# Mutating a nanobody against a Colwelliaceae phosphorelay protein

The surface our nanobody covers is mostly helical, with acidic side chains set among hydrophobic patches, and it extends onto a strand at the start of the chain. It belongs to a phosphorelay protein from Colwelliaceae.

Target sequence: MVIKLSVDGATTVAEIQEFDQALIQGYLENLGVSVVERMLDLYIQQSAIYLQEIEQAIATESQDDWQERCHKMKGAAASVGLMNIHAFMADIEKSTLPWAEKDQLIEQVSELNVEAIERFKVWLAKVS

Starting nanobody (VHH): DVQLVESGGGLVQAGGSLRLSCAASGFTFSRRGMYWGRQAPGKGREWVSGIRRDGNKKAYASSVKGRFTISRDNAKNTLYLQMNNLKPEDTALYYCARYILVLGLGLFMYWGQGTQVTVSS

A model of the two together, with the target as the first chain:
């Protein structure tokens, strides 16, 4: 499959909310910004663990473990409103790509997760 | 625009060597893992070799392990495939590729037009 994309700008990205703003605004109103920041800190710790467990699923070539850990990462992202990471995990959770290609996918997810966390911090500072 | 431009293919006799290059532009090459694939006439695409963004992990299809070496130069935005001890069954169109997440649309694979490698007996 060949598609042409602009790395510096993607028109489809502009149409998708990166953050579940209704969810996060509800947290802000009911719990306050300091609690939301602690929720993000927990996500940072949990997502690092889940990504390590996915690496292990690749090393053992376990499709069951791959799907289970991708599912957990997907749920963690949704719970803090990181919609892009949620979408990524949803797309790859049931993938049957060769294990060497799955390894490259998880490298990309790890980088995107770091970027999403940084953008979340910036966004949260603006809205709180 | 994202572009992947392969070069270095040609005709070579069995047992010979070639070095393929892939010039990348239009994206942050150093932040992405890269792959070589190949397609023989009348056959589907075959994954050949992959490399992580910093070059710290490499993987090879069993058919090329020990003969092919993938590498990258992030300063030059270039991916390489050193192919040694070539066999007639290595004859194919070789292309470099990457996976691209398009937010809201899913995961896609992007690959270049390729460079022809022909190995004669």
């Amino acid at each position: 499959m060949v598609i042409k994309l602009s790395v510096d700008g993607a028109t489809t990205v502009a149409e998708i909310q990166e953050f579940d703003q209704a969810l996060i605004q509800g947290y802000l109103e009911n719990l306050g910004v300091s609690v939301v920041e602690r929720m993000l800190d927990l996500y940072i710790q949990q997502s690092a663990i889940y990504l390590q467990e996915i690496e292990q699923a690749i090393a053992t070539e376990s499709q069951d473990d791959w799907q289970e850990r991708c599912h957990k990462m997907k749920g963690a992202a949704a719970s803090v409103g990181l919609m892009n990471i949620h979408a990524f995990m949803a797309d790859i959770e049931k993938s049957t790509l060769p294990w060497a290609e799955k390894d490259q996918l998880i490298e990309q997810v790890s980088e995107l997760n770091v970027e999403a966390i940084e953008r979340f911090k910036v966004w949260l500072a603006k809205v709180s | 625009d994202v572009q992947l431009v392969e070069s270095g293919g040609g005709l070579v006799q069995a047992g010979g060597s070639l070095r393929l290059s892939c010039a990348a532009s239009g994206f942050t090459f150093s932040r992405r893992g890269m792959y070589w694939g190949r397609q023989a006439p009348g056959k589907g695409r075959e994954w050949v070799s992959g490399i992580r963004r910093d070059g710290n992990k490499k993987a090879y299809a069993s058919s090329v392990k020990g003969r092919f070496t993938i590498s990258r130069d992030n300063a030059k935005n270039t991916l390489y495939l050193q192919m040694n001890n070539l066999k007639p069954e290595d004859t194919a169109l070789y292309y470099c590729a990457r996976y691209i997440l398009v937010l809201g649309l899913g995961l896609f694979m992007y690959w270049g037009q390729g460079t022809q490698v022909t190995v004669s007996s």

Nothing here is measured: every structure and every outcome is a computed prediction.

Numbering is sequential along each chain and follows no antibody scheme. Mutations are always in the binder, and each candidate is built on and compared with the best design so far, called the template.

## R31H + R98Y + L101M + L103T

In CDR1, R31 forms salt bridges with target E111 and E115. In CDR3, R98 has no steady partner, L101 rests on target F88 and L112, and L103 on target N84. Say we engineer in R31H + R98Y + L101M + L103T. Gain, loss, or no real change in binding?

Result: A predicted loss. The candidate has no reliable placement on the target. Losing the salt bridges may contribute, but the four mutations cannot be separated.

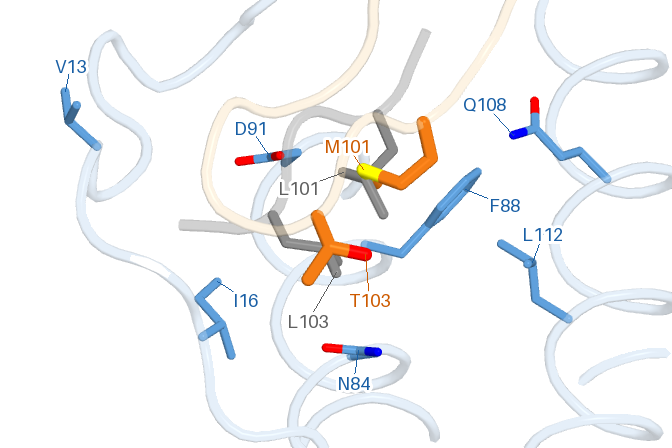
L101M and L103T near target N84, F88 and L112, with old side chains gray, new ones orange and target residues blue. The close-ups each come from a single predicted structure, whose polar contacts are dashed; the description keeps to bonds found in a majority of the models.

## Y35H + R52K

Y35 in CDR1 touches target Q104, while R52 in CDR2 pairs with target E55 and D103 and lies against E107. How does Y35H + R52K fare against the template?

Result: It is predicted to fare worse. No dependable complex emerges. Lysine keeps the charge, so arginine's shape or the tyrosine ring may be what is missed.

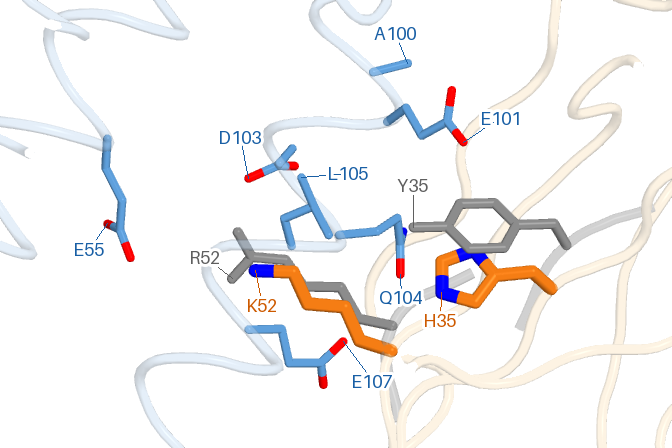
R52K and Y35H near target E55, D103 and Q104.

## L101W + L103V

These CDR3 leucines cover target F88, L112 and N84. Would L101W + L103V hurt how the binder sticks?

Result: No, it is predicted to help, and the candidate becomes the template. W101 keeps target F88 and L112, adds N84 and A87, and hydrogen-bonds to D91. V103 touches target I16 and N84. Broader coverage plausibly helps, though either mutation could be responsible.

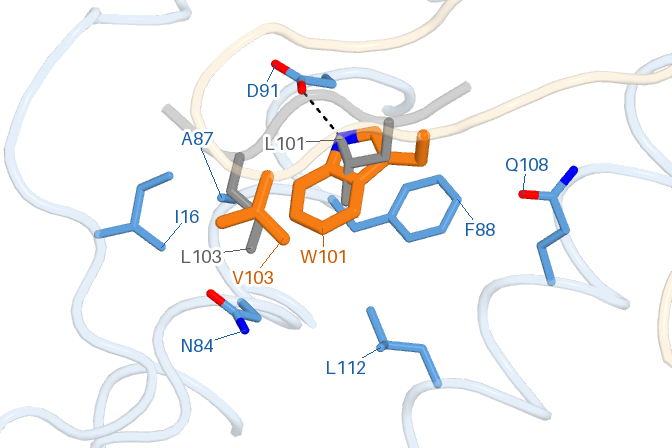
L101W and L103V near target I16, N84, F88 and D91.

## L105W

Binder L105 in CDR3 hydrogen-bonds to target K4 through its backbone. How does L105W compare with the template in affinity?

Result: Its predicted affinity is a close match, so the template stays. Tryptophan keeps the bond and reaches target V13, a contact that apparently adds little.

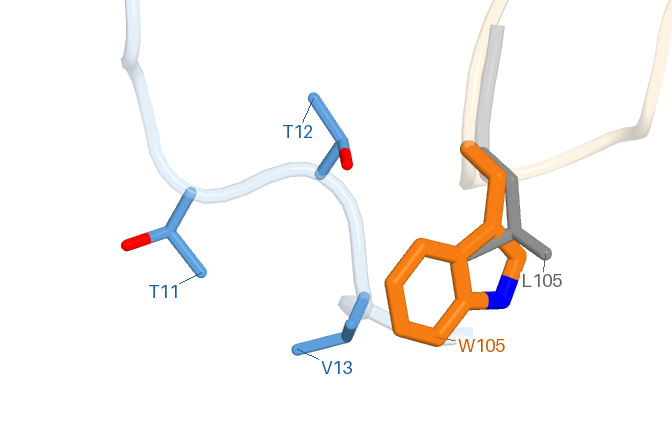
L105W near target T11, T12 and V13.

## R52F + D54S + Y99F + V103A

R52 pairs with target E55 and D103, while its CDR2 neighbour D54 has no steady partner. In CDR3, Y99 lies among target L5, L97, Q104 and L105 and hydrogen-bonds to E101, and V103 touches target I16 and N84. Which binds more tightly, R52F + D54S + Y99F + V103A or the template?

Result: The candidate is predicted to, and it becomes the template. F52 settles against target I58, W99, A100 and D103. F99 keeps target L97 and E101 without the hydroxyl bond, A103 only grazes target N84, and S54 stays free. Hydrophobic packing at 52 may outweigh the lost polar contacts, but this candidate isolates no single mutation.

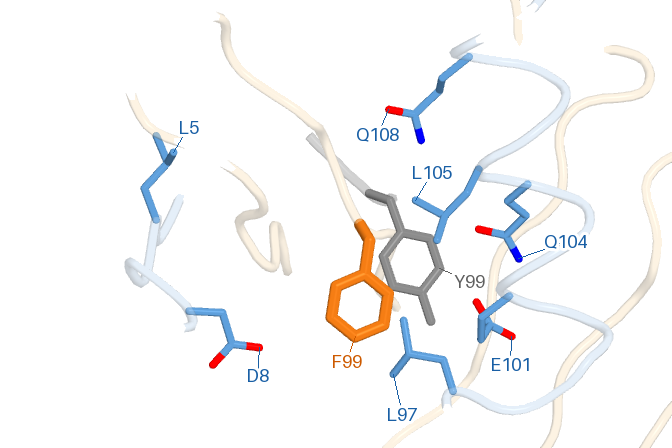
Y99F near target L5, L97 and E101.

## R53S

R53 in CDR2 now holds the salt bridges to target E55 and D103, and leans on E107. What consequence does R53S have for binding?

Result: Predicted binding becomes weaker. Serine hydrogen-bonds to target E107, but those bridges vanish, and binder W47 loses its contact with target P98 and its bond to E101. This acidic patch seems to favor a long, positive side chain.

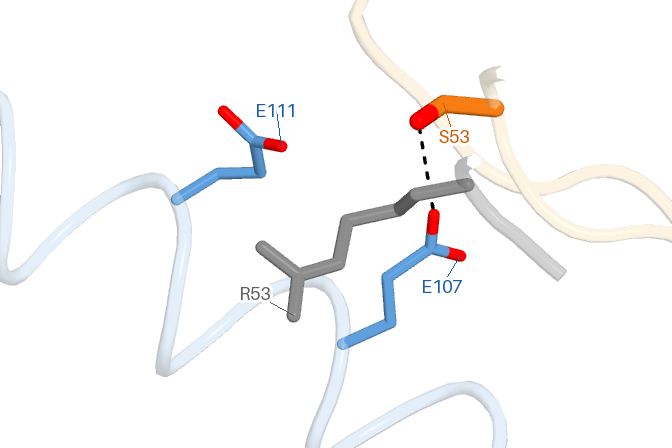
R53S near target E107 and E111, with the old binder laid onto the new pose.

## R98Q

R98, at the base of CDR3, only brushes target Q108. Say we introduce R98Q. Gain, loss, or no real change?

Result: A predicted gain, and Q98 joins the template. It has no steady target contact, although binder L107 gains a backbone hydrogen bond to target S6. The effect may be indirect, through the shape of the loop.

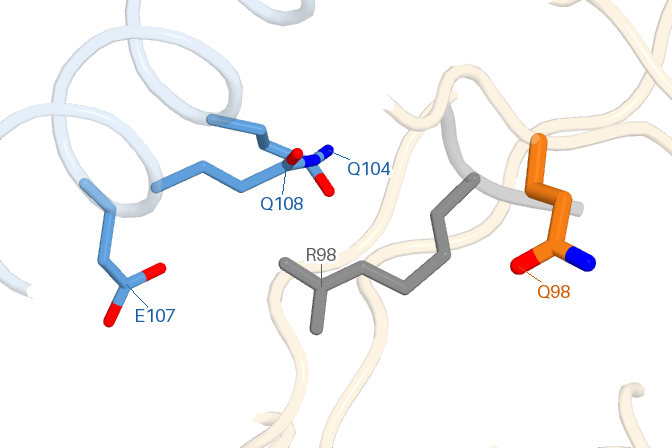
R98Q near target Q104, E107 and Q108.

## W101Y + F108L

W101 spans the target patch around F88 and bonds to D91, while F108, also in CDR3, rests on target V2 and K4. How does W101Y + F108L fare against the template?

Result: It is predicted to fare far worse. The binder finds no convincing position. Shrinking both side chains may loosen CDR3 on helix and strand at once, though either mutation could dominate.

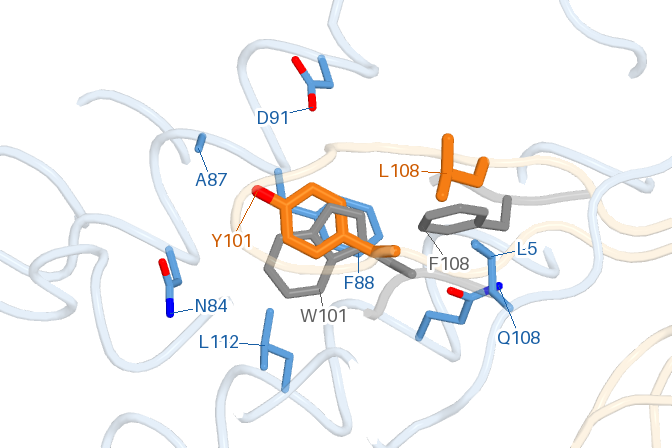
W101Y and F108L near target L5, F88 and D91.

## L107W

L107 in CDR3 lies against target L5, pairs with it backbone to backbone, and also bonds to target S6. Would L107W hurt binding?

Result: Yes, it is predicted to hurt badly. There is no trustworthy complex to inspect, but the bulky ring probably does not fit where the two backbones meet.

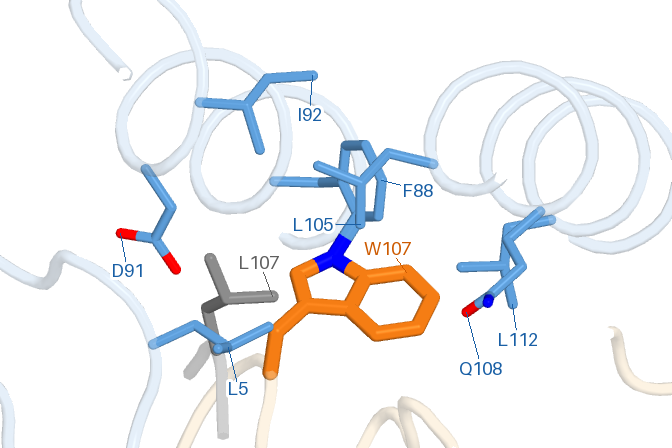
L107W near target L5, F88, I92 and L105.

## F52T

In the current template, F52 sits against target D103 and Q104. How does F52T compare in affinity?

Result: It is predicted to fall far short. Threonine scarcely reaches target D103 and E107, and binder L107 loses its bond to target S6. A small polar side chain likely leaves bare the surface that the ring covers.

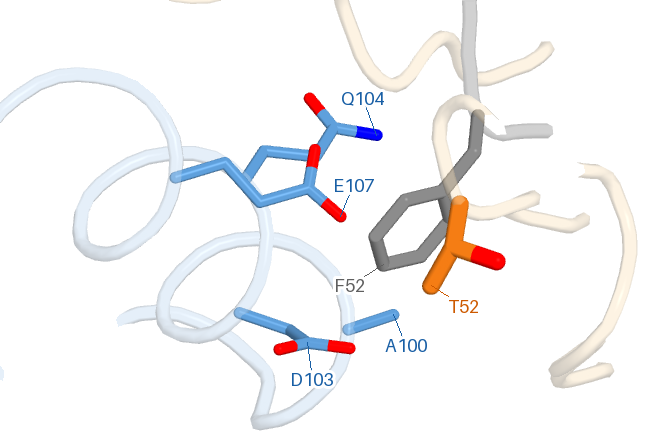
F52T near target A100, D103, Q104 and E107.

## W101L

W101 contacts target N84, A87, F88, D91 and L112. Which binds more tightly, W101L or the template?

Result: Neither; they look equivalent in the prediction, and W101 stays. Leucine nestles against target F88, L105, V109 and L112, while binder L107 picks up a backbone bond to target D91. The loop seems to compensate, making tryptophan dispensable in this template.

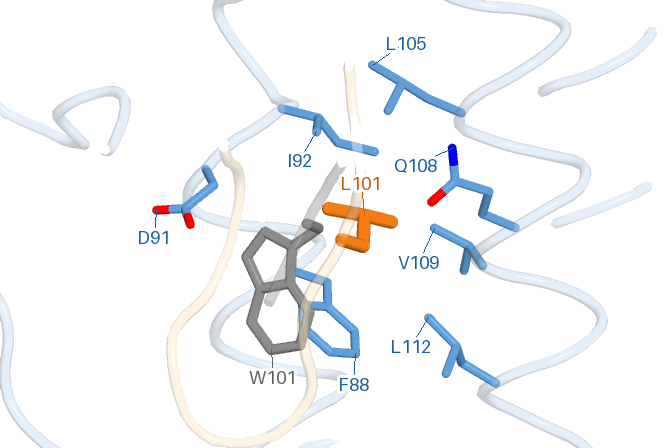
W101L near target F88, L105, V109 and L112.

## Y35H + L105T

Y35 now rests on target E101, and the backbone of binder L105 bonds to target K4. What does Y35H + L105T do to binding?

Result: Binding is predicted to weaken. Both contacts survive and H35 adds a hydrogen bond to target Q104, so the contacts do not explain the loss.

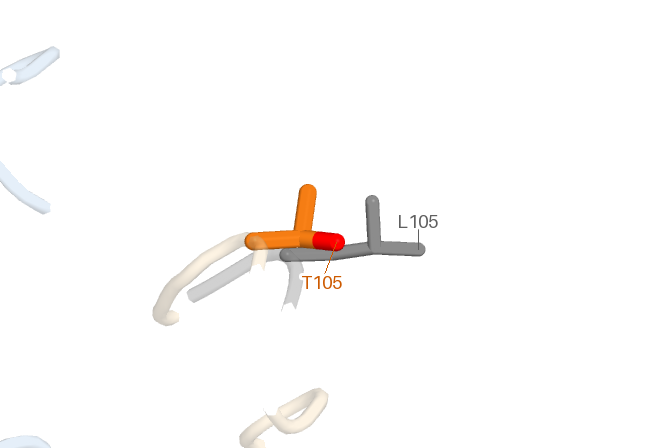
L105T, with no target residue close enough to be drawn.

## F52R + W101L

F52 touches target D103 and Q104, and W101 covers the patch around target F88. Say we restore the starting residues with F52R + W101L. Gain, loss, or no real change?

Result: A large predicted loss. R52 regains its salt bridges to target E55 and D103, and L101 touches target F88 and L112, but binder W47 loses target P98 and its bond to E101. Since W101L alone is neutral, F52R is the likelier cause: charge pairing seems a poor substitute for the ring.

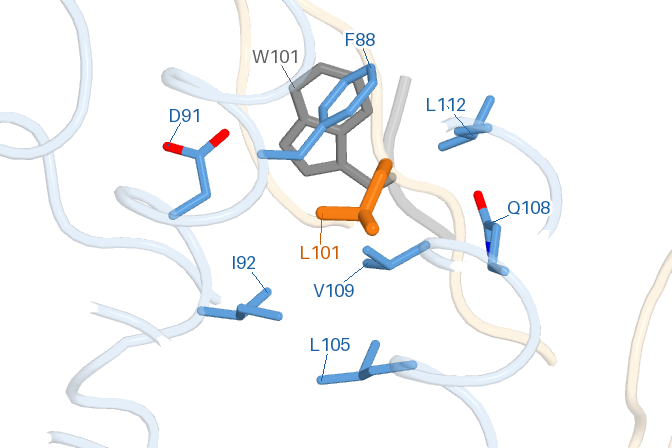
W101L near target F88, D91 and L112.

## Y35V + R53K + I100M + L107G

Y35 touches target E101, and R53 here pairs with target E107 and E111. In CDR3, I100 grazes target Q108 and L107 lies along target L5. How does Y35V + R53K + I100M + L107G fare against the template?

Result: It is predicted to fare far worse. No reliable binding mode appears. Glycine removes the side chain that meets target L5 and may slacken the loop, but the other mutations could share the blame.

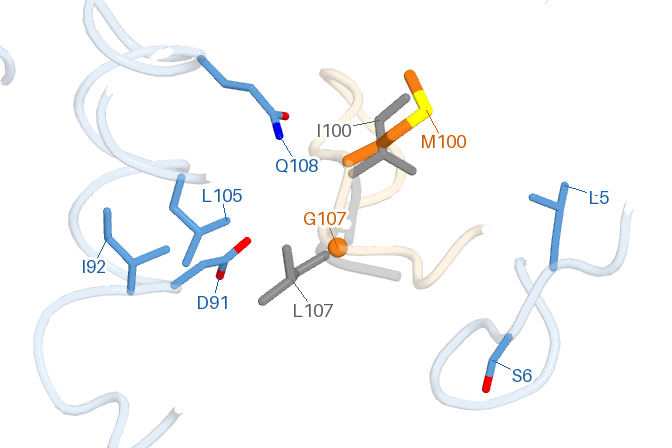
L107G and I100M near target L5, S6 and Q108.

## K57T + W101R + L105T + M109P

K57 in CDR2 forms a salt bridge with target D103. In CDR3, W101 covers target F88, L105 bonds to target K4, and M109 pairs its backbone with that of target I3. Would K57T + W101R + L105T + M109P hurt binding?

Result: Yes, it is predicted to hurt severely. The complex cannot be placed with confidence. Proline lacks the backbone NH used in strand pairing, and arginine brings charge to a largely hydrophobic patch; both are plausible causes, neither isolated.

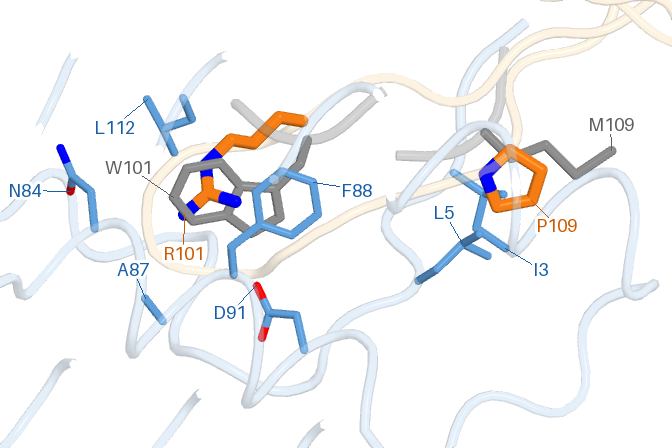
W101R and M109P near target I3, L5 and F88, with the candidate laid onto the earlier design's pose.

## F52L + F108Y

F52 meets target D103 and Q104, and F108 meets target V2 and K4. How does F52L + F108Y compare with the template in affinity?

Result: Its predicted affinity falls short. L52 touches target I58, W99 and D103, and Y108 touches target V2, I3 and K4. Both remain well engaged, so the contacts offer no clear explanation.

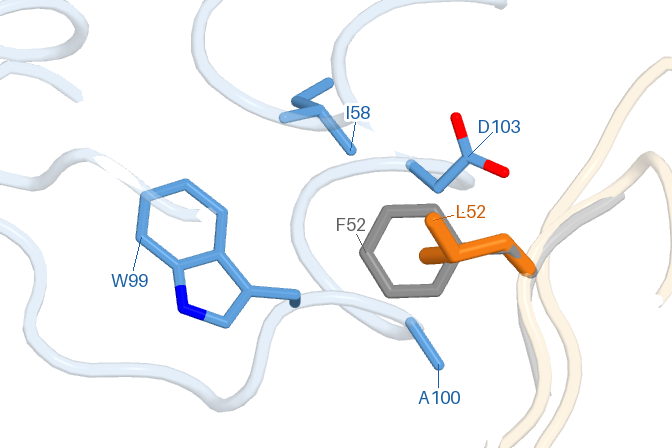
F52L near target I58, W99 and D103, with the old binder laid onto the new pose.

## F52R + F99Y + W101L + F108Y

F52 lies on target D103 and Q104, F99 on target L5, L97 and E101, W101 around target F88, and F108 on target V2 and K4. Which binds more tightly, F52R + F99Y + W101L + F108Y or the template?

Result: The template is predicted to. R52 recovers its salt bridges and Y99 its bond to target E101, while L101 covers less and Y108 keeps the same partners. Binder W47 again loses target P98 and its bond to E101, which points toward F52R without proving it.

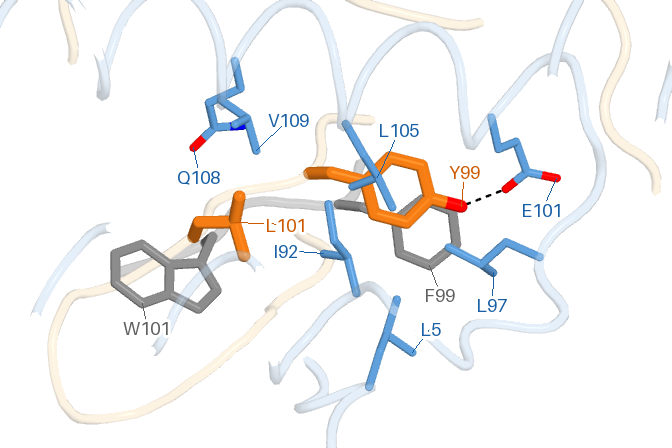
W101L and F99Y near target L5, L97, E101 and V109.

## M34H

M34 in CDR1 makes only glancing contact with target E101 and Q104. What consequence does M34H have for binding?

Result: Predicted binding becomes stronger, and H34 joins the template. Histidine has no steady target contact. Elsewhere, binder R32 gains target Q108 and a salt bridge to E111, binder F52 trades target Q104 for I58, and binder W47 loses some packing. A shift in how the loops sit may be responsible.

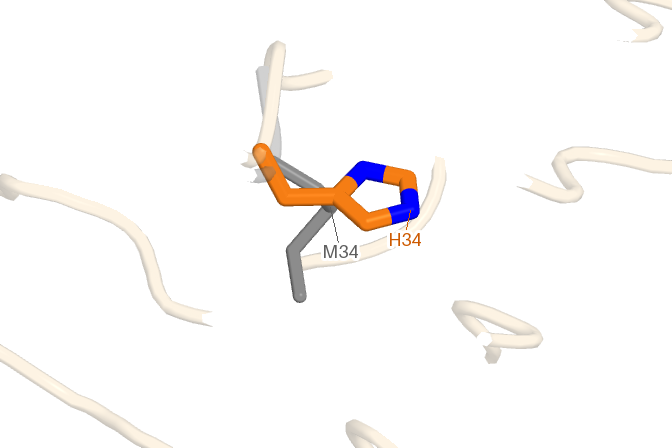
M34H, with no target residue close enough to be drawn.

## What this target wants from a binder

The best design carries M34H + R52F + D54S + R98Q + Y99F + L101W + L103A. It is predicted to bind far better than the start, with a confidently modelled interface.

Final sequence: DVQLVESGGGLVQAGGSLRLSCAASGFTFSRRGHYWGRQAPGKGREWVSGIFRSGNKKAYASSVKGRFTISRDNAKNTLYLQMNNLKPEDTALYYCAQFIWVAGLGLFMYWGQGTQVTVSS

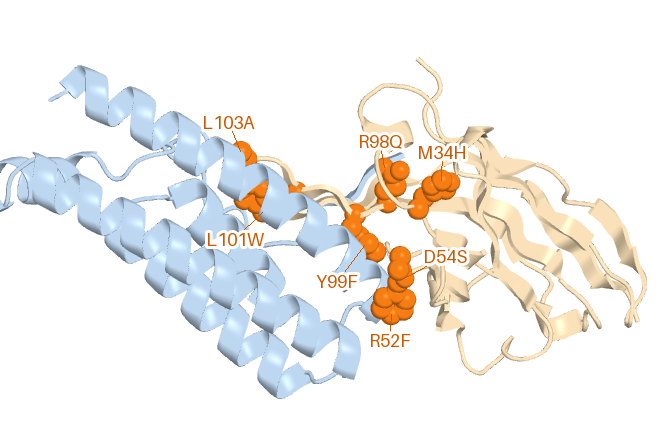
The whole final complex, with the target pale blue, the binder pale orange and side chains that differ from the start as orange spheres.

On the helices, the predictions favor phenylalanine at binder position 52, against target I58, W99, A100 and D103, beside an arginine at 53 that reaches the target's acidic residues. Binder position 101 suits a hydrophobic side chain, tryptophan or leucine, over target F88 and L112, while binder F99 covers target L5, L97 and E101.

Along the strand, they favor backbone pairing of binder L107, M109 and W111 with target L5, I3 and M1, with binder F108 resting on target V2 and K4. Binder Q98 and H34 help without steady contacts of their own, so positions behind the interface deserve attention too.

The predictions argue against threonine or arginine at 52, serine at 53 and tryptophan at 107. Glycine at 107, proline at 109 and arginine or tyrosine at 101 are also suspect, though each appears only alongside other mutations. Acidic as this surface is, positive charge seems to pay only at particular positions.